Engineer: An arginine on a target helix, met by two binder helices at once, marks this site on the glycerol operon regulatory protein from Nocardiopsaceae.

The target sequence is: MAEESRPAGAQAVVRALRVLHCFRDHGPELGATDIARILDLRTSTAHRLVRTLAAEGFLEQAPGTARYRLGASVAELGQVLYRQRGLHRAEPLLASLAEVTRTSPGLAVHSGRRAVVVVGGPADPESGLGVSIPLHASAMGKVLVAWNPDFDVADLGELPALTPRTITDPRRLRAELERVRERGYALNDEEQALGKRTVAVPLADEYGQVQMALALRADTEGLPLERVPELAEIGREYALAFQRVLLRPAR

The starting 94-residue minibinder is: MSKREREYEIDRKMLRGVAEGLEEQKDNPEAQEKAKKVREILKKTEGNPGLSKEVANFLSDILFNFPDELYDIIMKKVFKDFVDRLYRFFGRRR

Co-folded model of the target and the binder:
Amino acid sequence: MAEESRPAGAQAVVRALRVLHCFRDHGPELGATDIARILDLRTSTAHRLVRTLAAEGFLEQAPGTARYRLGASVAELGQVLYRQRGLHRAEPLLASLAEVTRTSPGLAVHSGRRAVVVVGGPADPESGLGVSIPLHASAMGKVLVAWNPDFDVADLGELPALTPRTITDPRRLRAELERVRERGYALNDEEQALGKRTVAVPLADEYGQVQMALALRADTEGLPLERVPELAEIGREYALAFQRVLLRPAR
Amino acid sequence: MSKREREYEIDRKMLRGVAEGLEEQKDNPEAQEKAKKVREILKKTEGNPGLSKEVANFLSDILFNFPDELYDIIMKKVFKDFVDRLYRFFGRRR
Repeated sequence: MAEESRPAGAQAVVRALRVLHCFRDHGPELGATDIARILDLRTSTAHRLVRTLAAEGFLEQAPGTARYRLGASVAELGQVLYRQRGLHRAEPLLASLAEVTRTSPGLAVHSGRRAVVVVGGPADPESGLGVSIPLHASAMGKVLVAWNPDFDVADLGELPALTPRTITDPRRLRAELERVRERGYALNDEEQALGKRTVAVPLADEYGQVQMALALRADTEGLPLERVPELAEIGREYALAFQRVLLRPAR
Repeated sequence: MSKREREYEIDRKMLRGVAEGLEEQKDNPEAQEKAKKVREILKKTEGNPGLSKEVANFLSDILFNFPDELYDIIMKKVFKDFVDRLYRFFGRRR
């Protein structure tokens, strides 16, 4: 009903884009009938959209099946955007920070109810890119929301326990965010996964608005608690450099 | 030390490292020209934390105008050396 008010060409474009989002939310592999069900489309319409997107390289058919996955054009456009936004310029800074601190540094942004890693992170850069982490259980999530005046802990709903150390009480989370604001960094001490520890610091724009979080992640053996204040200070020094590269003042 | 003064000092230290790294690229005329510009700003802003915004803006502008290959080489070296020195100082104070 609502979609019928659009010109037919615009409606087709919106639907094709929604097909791509299905692979974000329901993937990694989907058939045309899955997509028809998810988007409430006729099966013939879903088949046509999927074949068109595959012809343009945005989907690819999994060999020997009727299912699809995201195609190489998505990665290509992602790399273009990555360079246009200057995210590639964070890479030498992250490499330097990793070498100096012996941690796995990464940058994250706030998206909805989660923190999303956009550069770096542990292990494989490709598996770190787009990794989505709960705000309440991650150091980067705590940083992203601690200075956000529009953020209300109540909007998260339930706070699932990922480990016995996860903060699951909204009042304790509010108190934790206050401590983050006061000391200038967040700590995730095995709250997301046992044996892991992360220190995170904010990146603010020229108006003082926190736009990104820089996280320094390691195993607890590599990041003993007594090192946390030192790593936070090193992180804050690097955060200034990241701000100069990524959060350039408007001219 | 105020936040403004701290940022001024850190930004200028980064600029000094950038100039040094550029000067090491002896076979690159563009790098030598950029180094001269950085040294001019360092001289102009010396001893004047009131120019903190000018220092920050210049640092951002020169970083954005580096060719990617030169940027990667210089910044990895500059930050490694810079943070190693700071780490030793903070480690002693613990």

Analyst: That arginine is target R244. Every structure and outcome here is computed from a predicted interface, not measured.

Engineer: Round one pairs N57W in helix 3 with F79N in helix 4. N57 grazes target P249, while F79 rests against target L93 and A241. What happens?

Analyst: The modelled interface deteriorates sharply, with no reliable binding pose. Losing a hydrophobic ring is a plausible cause, though the tryptophan could contribute.

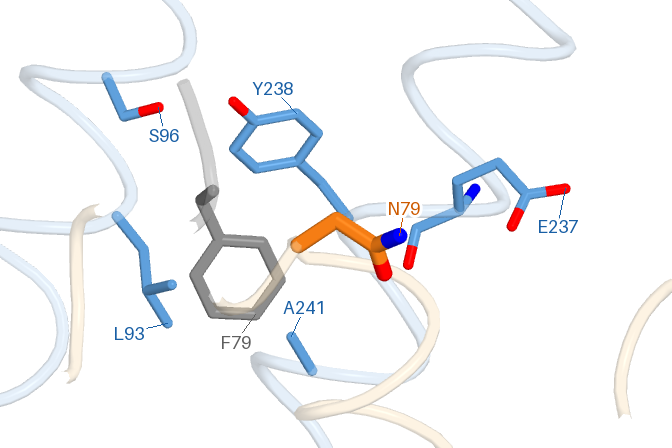
F79N near target L93, Y238 and A241, with the old side chain gray, the new one orange and target residues blue. Here and below, any dashes link polar atoms that lie close in one sampled model; the text follows the consensus of the predictions, so the two can differ.

Engineer: What about D11M with D72H? D11 in helix 1 forms a salt bridge with target R244, and D72 in helix 4 brushes target P92.

Analyst: The pair is predicted to destabilize the complex greatly. No dependable pose emerges, perhaps because R244 loses an acidic partner, but neither mutation is isolated.

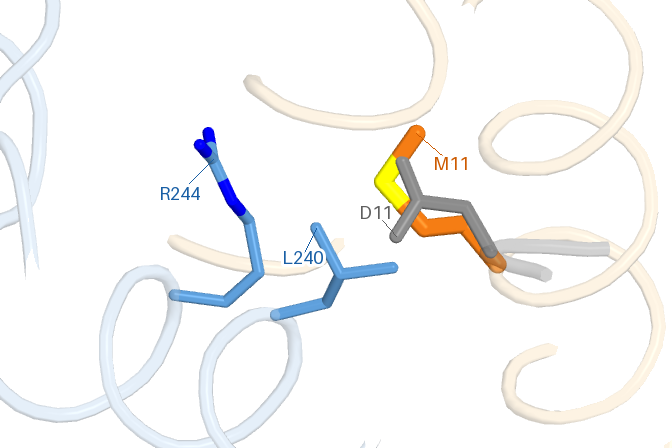
D11M beside target L240 and R244.

Engineer: And L86Y, where the helix 4 leucine lies against target E237?

Analyst: The modelled interface improves, making this the running best. Y86 contacts target V100 and I234 and hydrogen bonds to E237. Tyrosine probably suits this mixed surface by offering both a nonpolar ring and a hydroxyl.

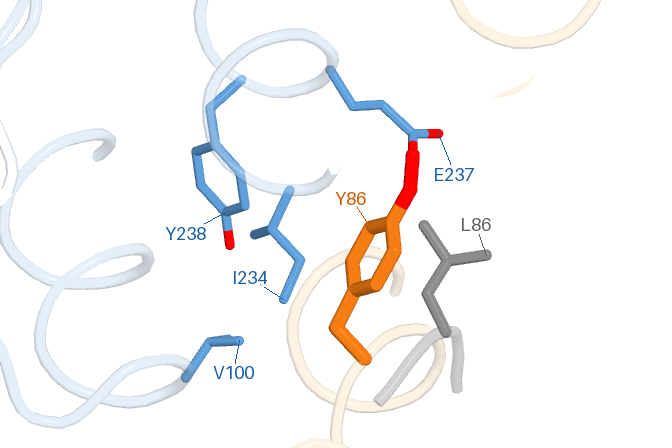
L86Y among target V100, I234, E237 and Y238.

Engineer: Next come L59Y and N65D in helix 3. L59 leans on target R244, and N65 skims target R248 and R251.

Analyst: Together they are predicted to destabilize the complex. Y59 still meets R244, while D65 has no lasting contact. The larger ring may fit poorly, but the contacts don't settle it.

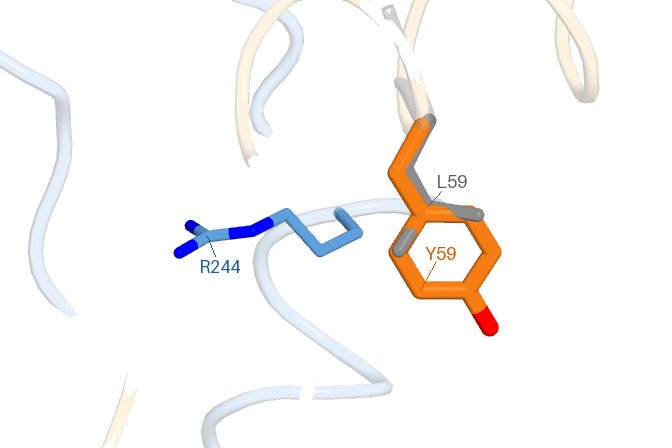
L59Y next to target R244.

Engineer: How about L63Y in helix 3 and P67Q in the following loop? L63 hydrogen bonds through its backbone to target R89, which P67 only grazes.

Analyst: The modelled interface deteriorates. Y63 keeps that bond and adds packing against target R244 and V245, while Q67 makes no steady contact. Binder R6 loses its salt bridges to target E233 and E237, so the added bulk may disturb the fit elsewhere.

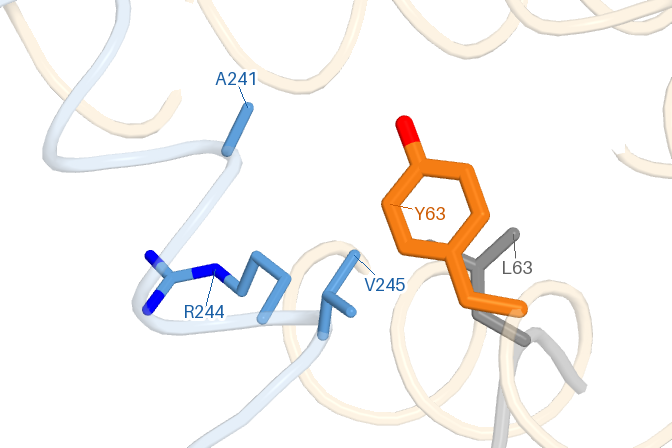
L63Y with target A241, R244 and V245.

Engineer: What does F90S do? That helix 4 ring sits against target V100 and R227.

Analyst: Predicted stability is about the same, so the running best stays. Serine still touches V100, suggesting that the ring adds little in this design.

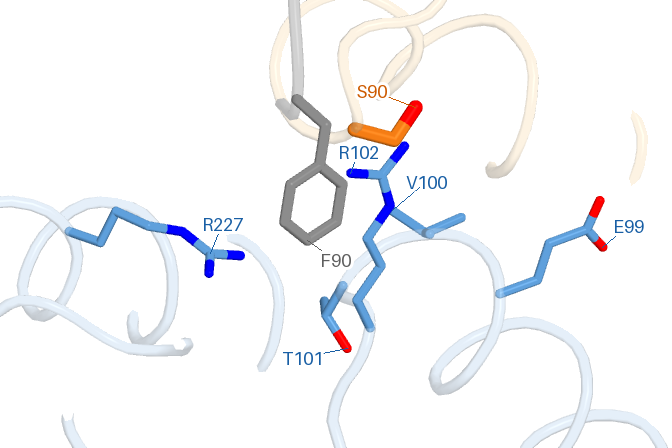
F90S near target V100, R102 and R227.

Engineer: In helix 1, E7 contacts target L240 and forms a salt bridge with R244. How does E7L fare?

Analyst: It is predicted to destabilize the complex. Leucine retains the L240 contact but cannot pair with R244, so the missing charge is the likely cause.

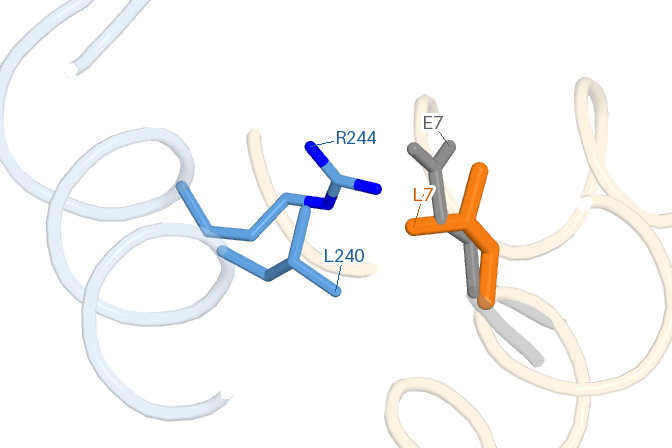
E7L beside target L240 and R244.

Engineer: Round eight combines Y71D and F89E in helix 4. Y71 lies along target R89 and hydrogen bonds to its backbone, while binder F89 touches target R227, E230 and I234.

Analyst: Here the modelled interface deteriorates. D71 gains a salt bridge to target R89 and a hydrogen bond to H88, but binder E89 finds no steady partner. The pose shifts, and salt bridges from binder D61 to target R248 and binder D68 to target R83 disappear. Those losses may outweigh the gains, with either mutation responsible.

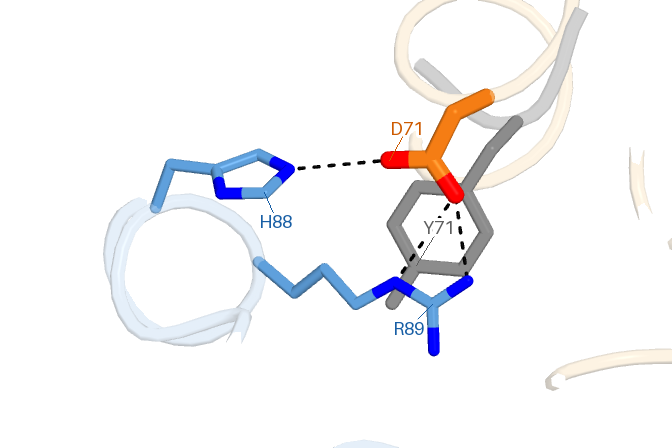
Y71D with target H88 and R89.

Engineer: What of N65S with F82L? N65 lightly touches target R248 and R251, and F82 in helix 4 meets target Y238.

Analyst: The modelled interface holds roughly level, and neither is kept. S65 has no steady contact and L82 just brushes target E237. New packing elsewhere, including binder F79 against target Y238, may compensate.

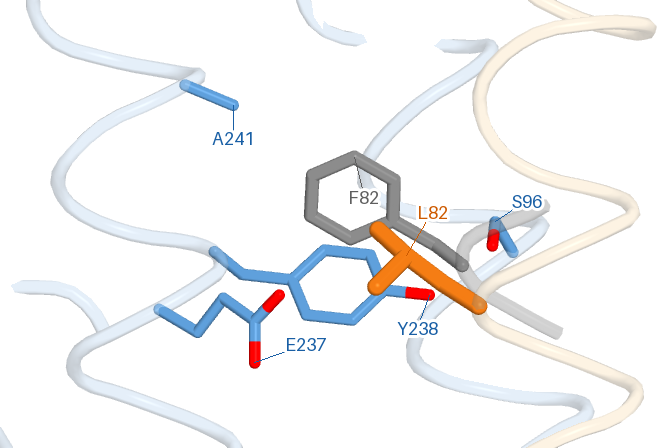
F82L among target S96, E237, Y238 and A241.

Engineer: And P67Q alone, replacing the loop proline that grazes target R89?

Analyst: Predicted stability hardly changes, so proline stays. Q67 has no steady partner, and binder F66 loses its backbone bond to R89. This tolerance points to L63Y as the likely problem in their earlier pairing.

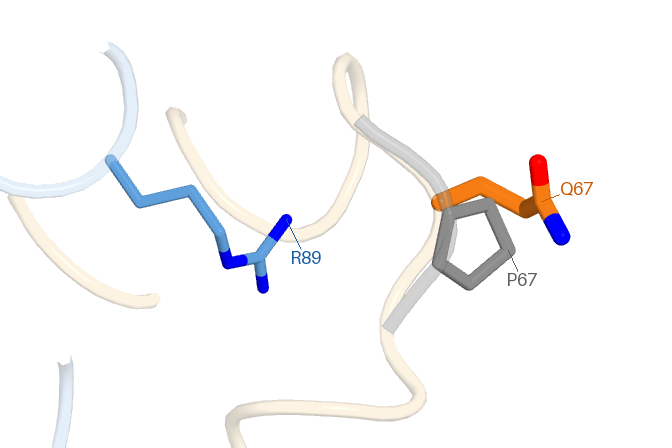
P67Q near target R89.

Engineer: D11Q and L59W both change neighbors of target R244, one a salt bridge partner and the other a packing contact. What follows?

Analyst: The combination is predicted to destabilize the complex. Q11 touches R244 and hydrogen bonds to the backbone of target L240, while W59 contacts target R244 and V245. Salt bridges from binder positions 11 and 61 are lost. Extra packing apparently cannot replace them, though the mutations' effects aren't separated.

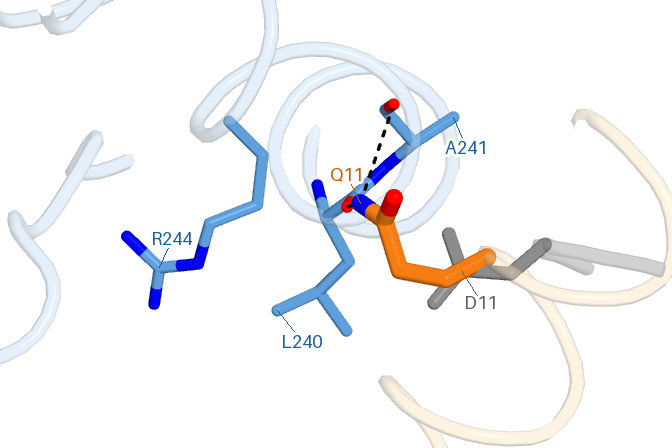
D11Q with target L240, A241 and R244.

Engineer: Now take K13R with F89K. K13 in helix 1 has no steady contact, and binder F89 rests on target R227, E230 and I234.

Analyst: This pair is predicted to stabilize the complex and joins the running best. K89 forms a salt bridge with target E233, R13 brushes target E237, and binder Y86 gains a hydrogen bond to target E230. Positive charge plausibly suits this acidic stretch, although neither mutation earns sole credit.

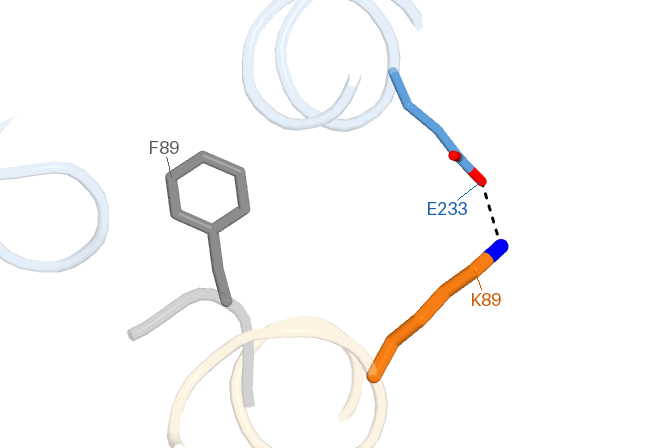
F89K beside target E233.

Engineer: How do F66Q and F90Y fare? F66 in the loop bonds through its backbone to target R89, and F90 now lies against target E230 and E233.

Analyst: The modelled interface improves, and both carry forward. Q66 preserves the backbone bond, while Y90 stays against E230 and hydrogen bonds to E233. Binder R85 loses its salt bridge to target E237. The new hydroxyl may explain the gain, but Q66 could also contribute.

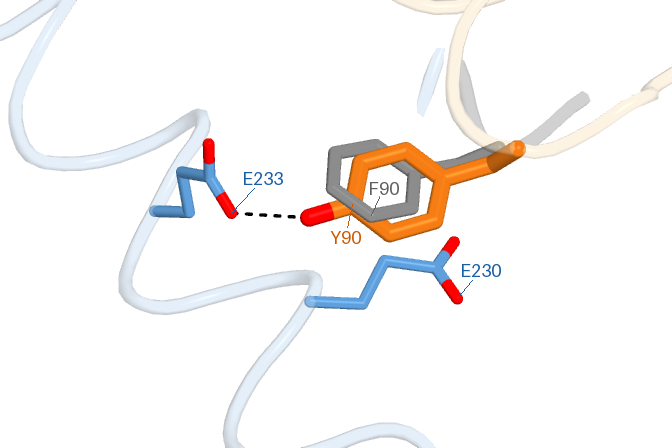
F90Y with target E230 and E233.

Engineer: What about R6K with N65E? R6 in helix 1 has no steady contact at this point, and N65 skims target R248.

Analyst: The modelled interface is essentially unchanged, and neither is adopted. Neither new side chain engages the target steadily, which probably explains the tolerance.

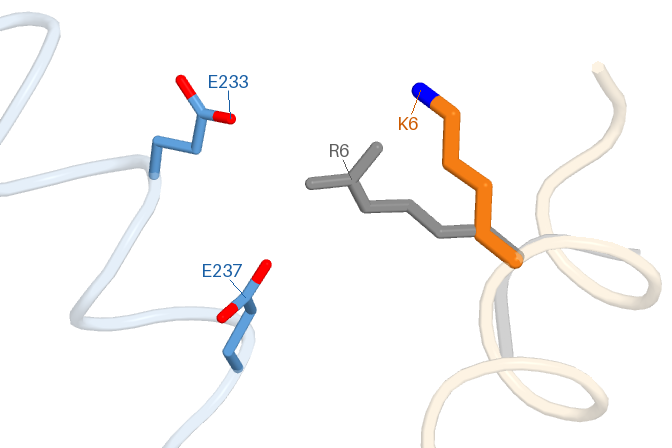
R6K near target E233 and E237.

Engineer: And F79Y, where the ring now sits against target P92, L93 and S96?

Analyst: Predicted stability stays about level, so F79 remains. Y79 contacts target A95, S96 and E99, hydrogen bonding to E99, while binder R13 loses a salt bridge to target E237. The gains and losses may cancel.

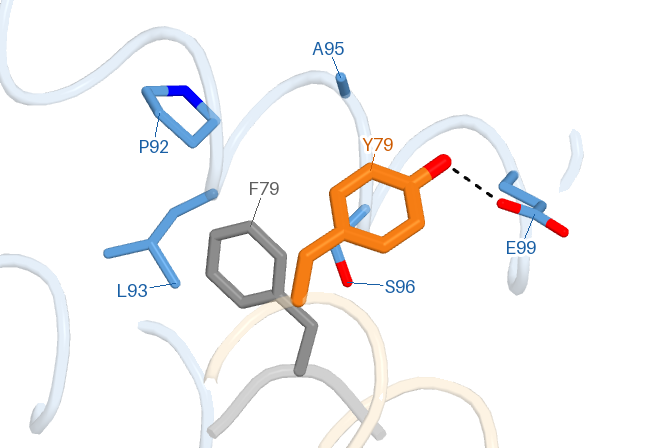
F79Y among target P92, L93, A95, S96 and E99.

Engineer: Which design ranks best overall?

Analyst: The one carrying K13R, F66Q, L86Y, F89K and F90Y. Its modelled interface improves greatly over the start and is predicted with confidence.

Its sequence is: MSKREREYEIDRRMLRGVAEGLEEQKDNPEAQEKAKKVREILKKTEGNPGLSKEVANFLSDILFNQPDELYDIIMKKVFKDFVDRYYRKYGRRR

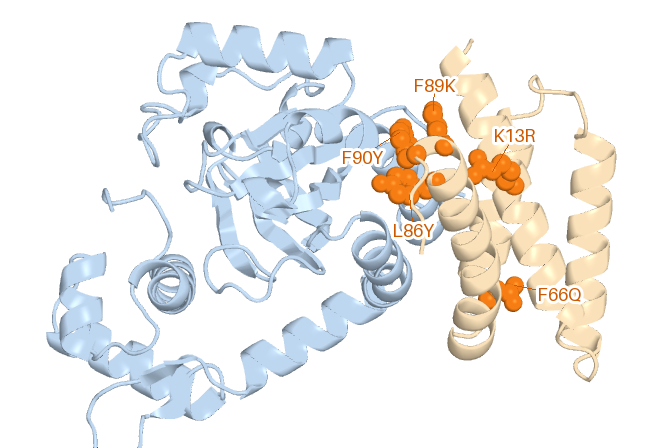
The whole final complex, with the target pale blue, the binder pale orange and side chains that differ from the start as orange spheres.

Engineer: So what does this target want from a binder?

Analyst: The predictions favor acidic side chains facing its arginines: binder E7 and D11 at target R244, binder D61 at target R248, and binder D68 at target R83 and R89. That R89 also meets binder Y71 and the backbone around the loop after helix 3.

Along helix 4, they favor an aromatic ring at binder position 79, near target L93 and S96, and tyrosine at 86, against target V100 and I234. The acidic stretch of target E230, E233 and E237 appears to suit positive charges and hydroxyls, supplied by binder R13, K89, Y86 and Y90.

Binder positions 6, 65 and 67 look tolerant. The predictions argue against removing the charge at 7 and, less certainly because those mutations come in pairs, against a neutral residue at 11, small polar residues at 71 or 79, an acid at 89, or bulky rings in place of the leucines at 59 and 63.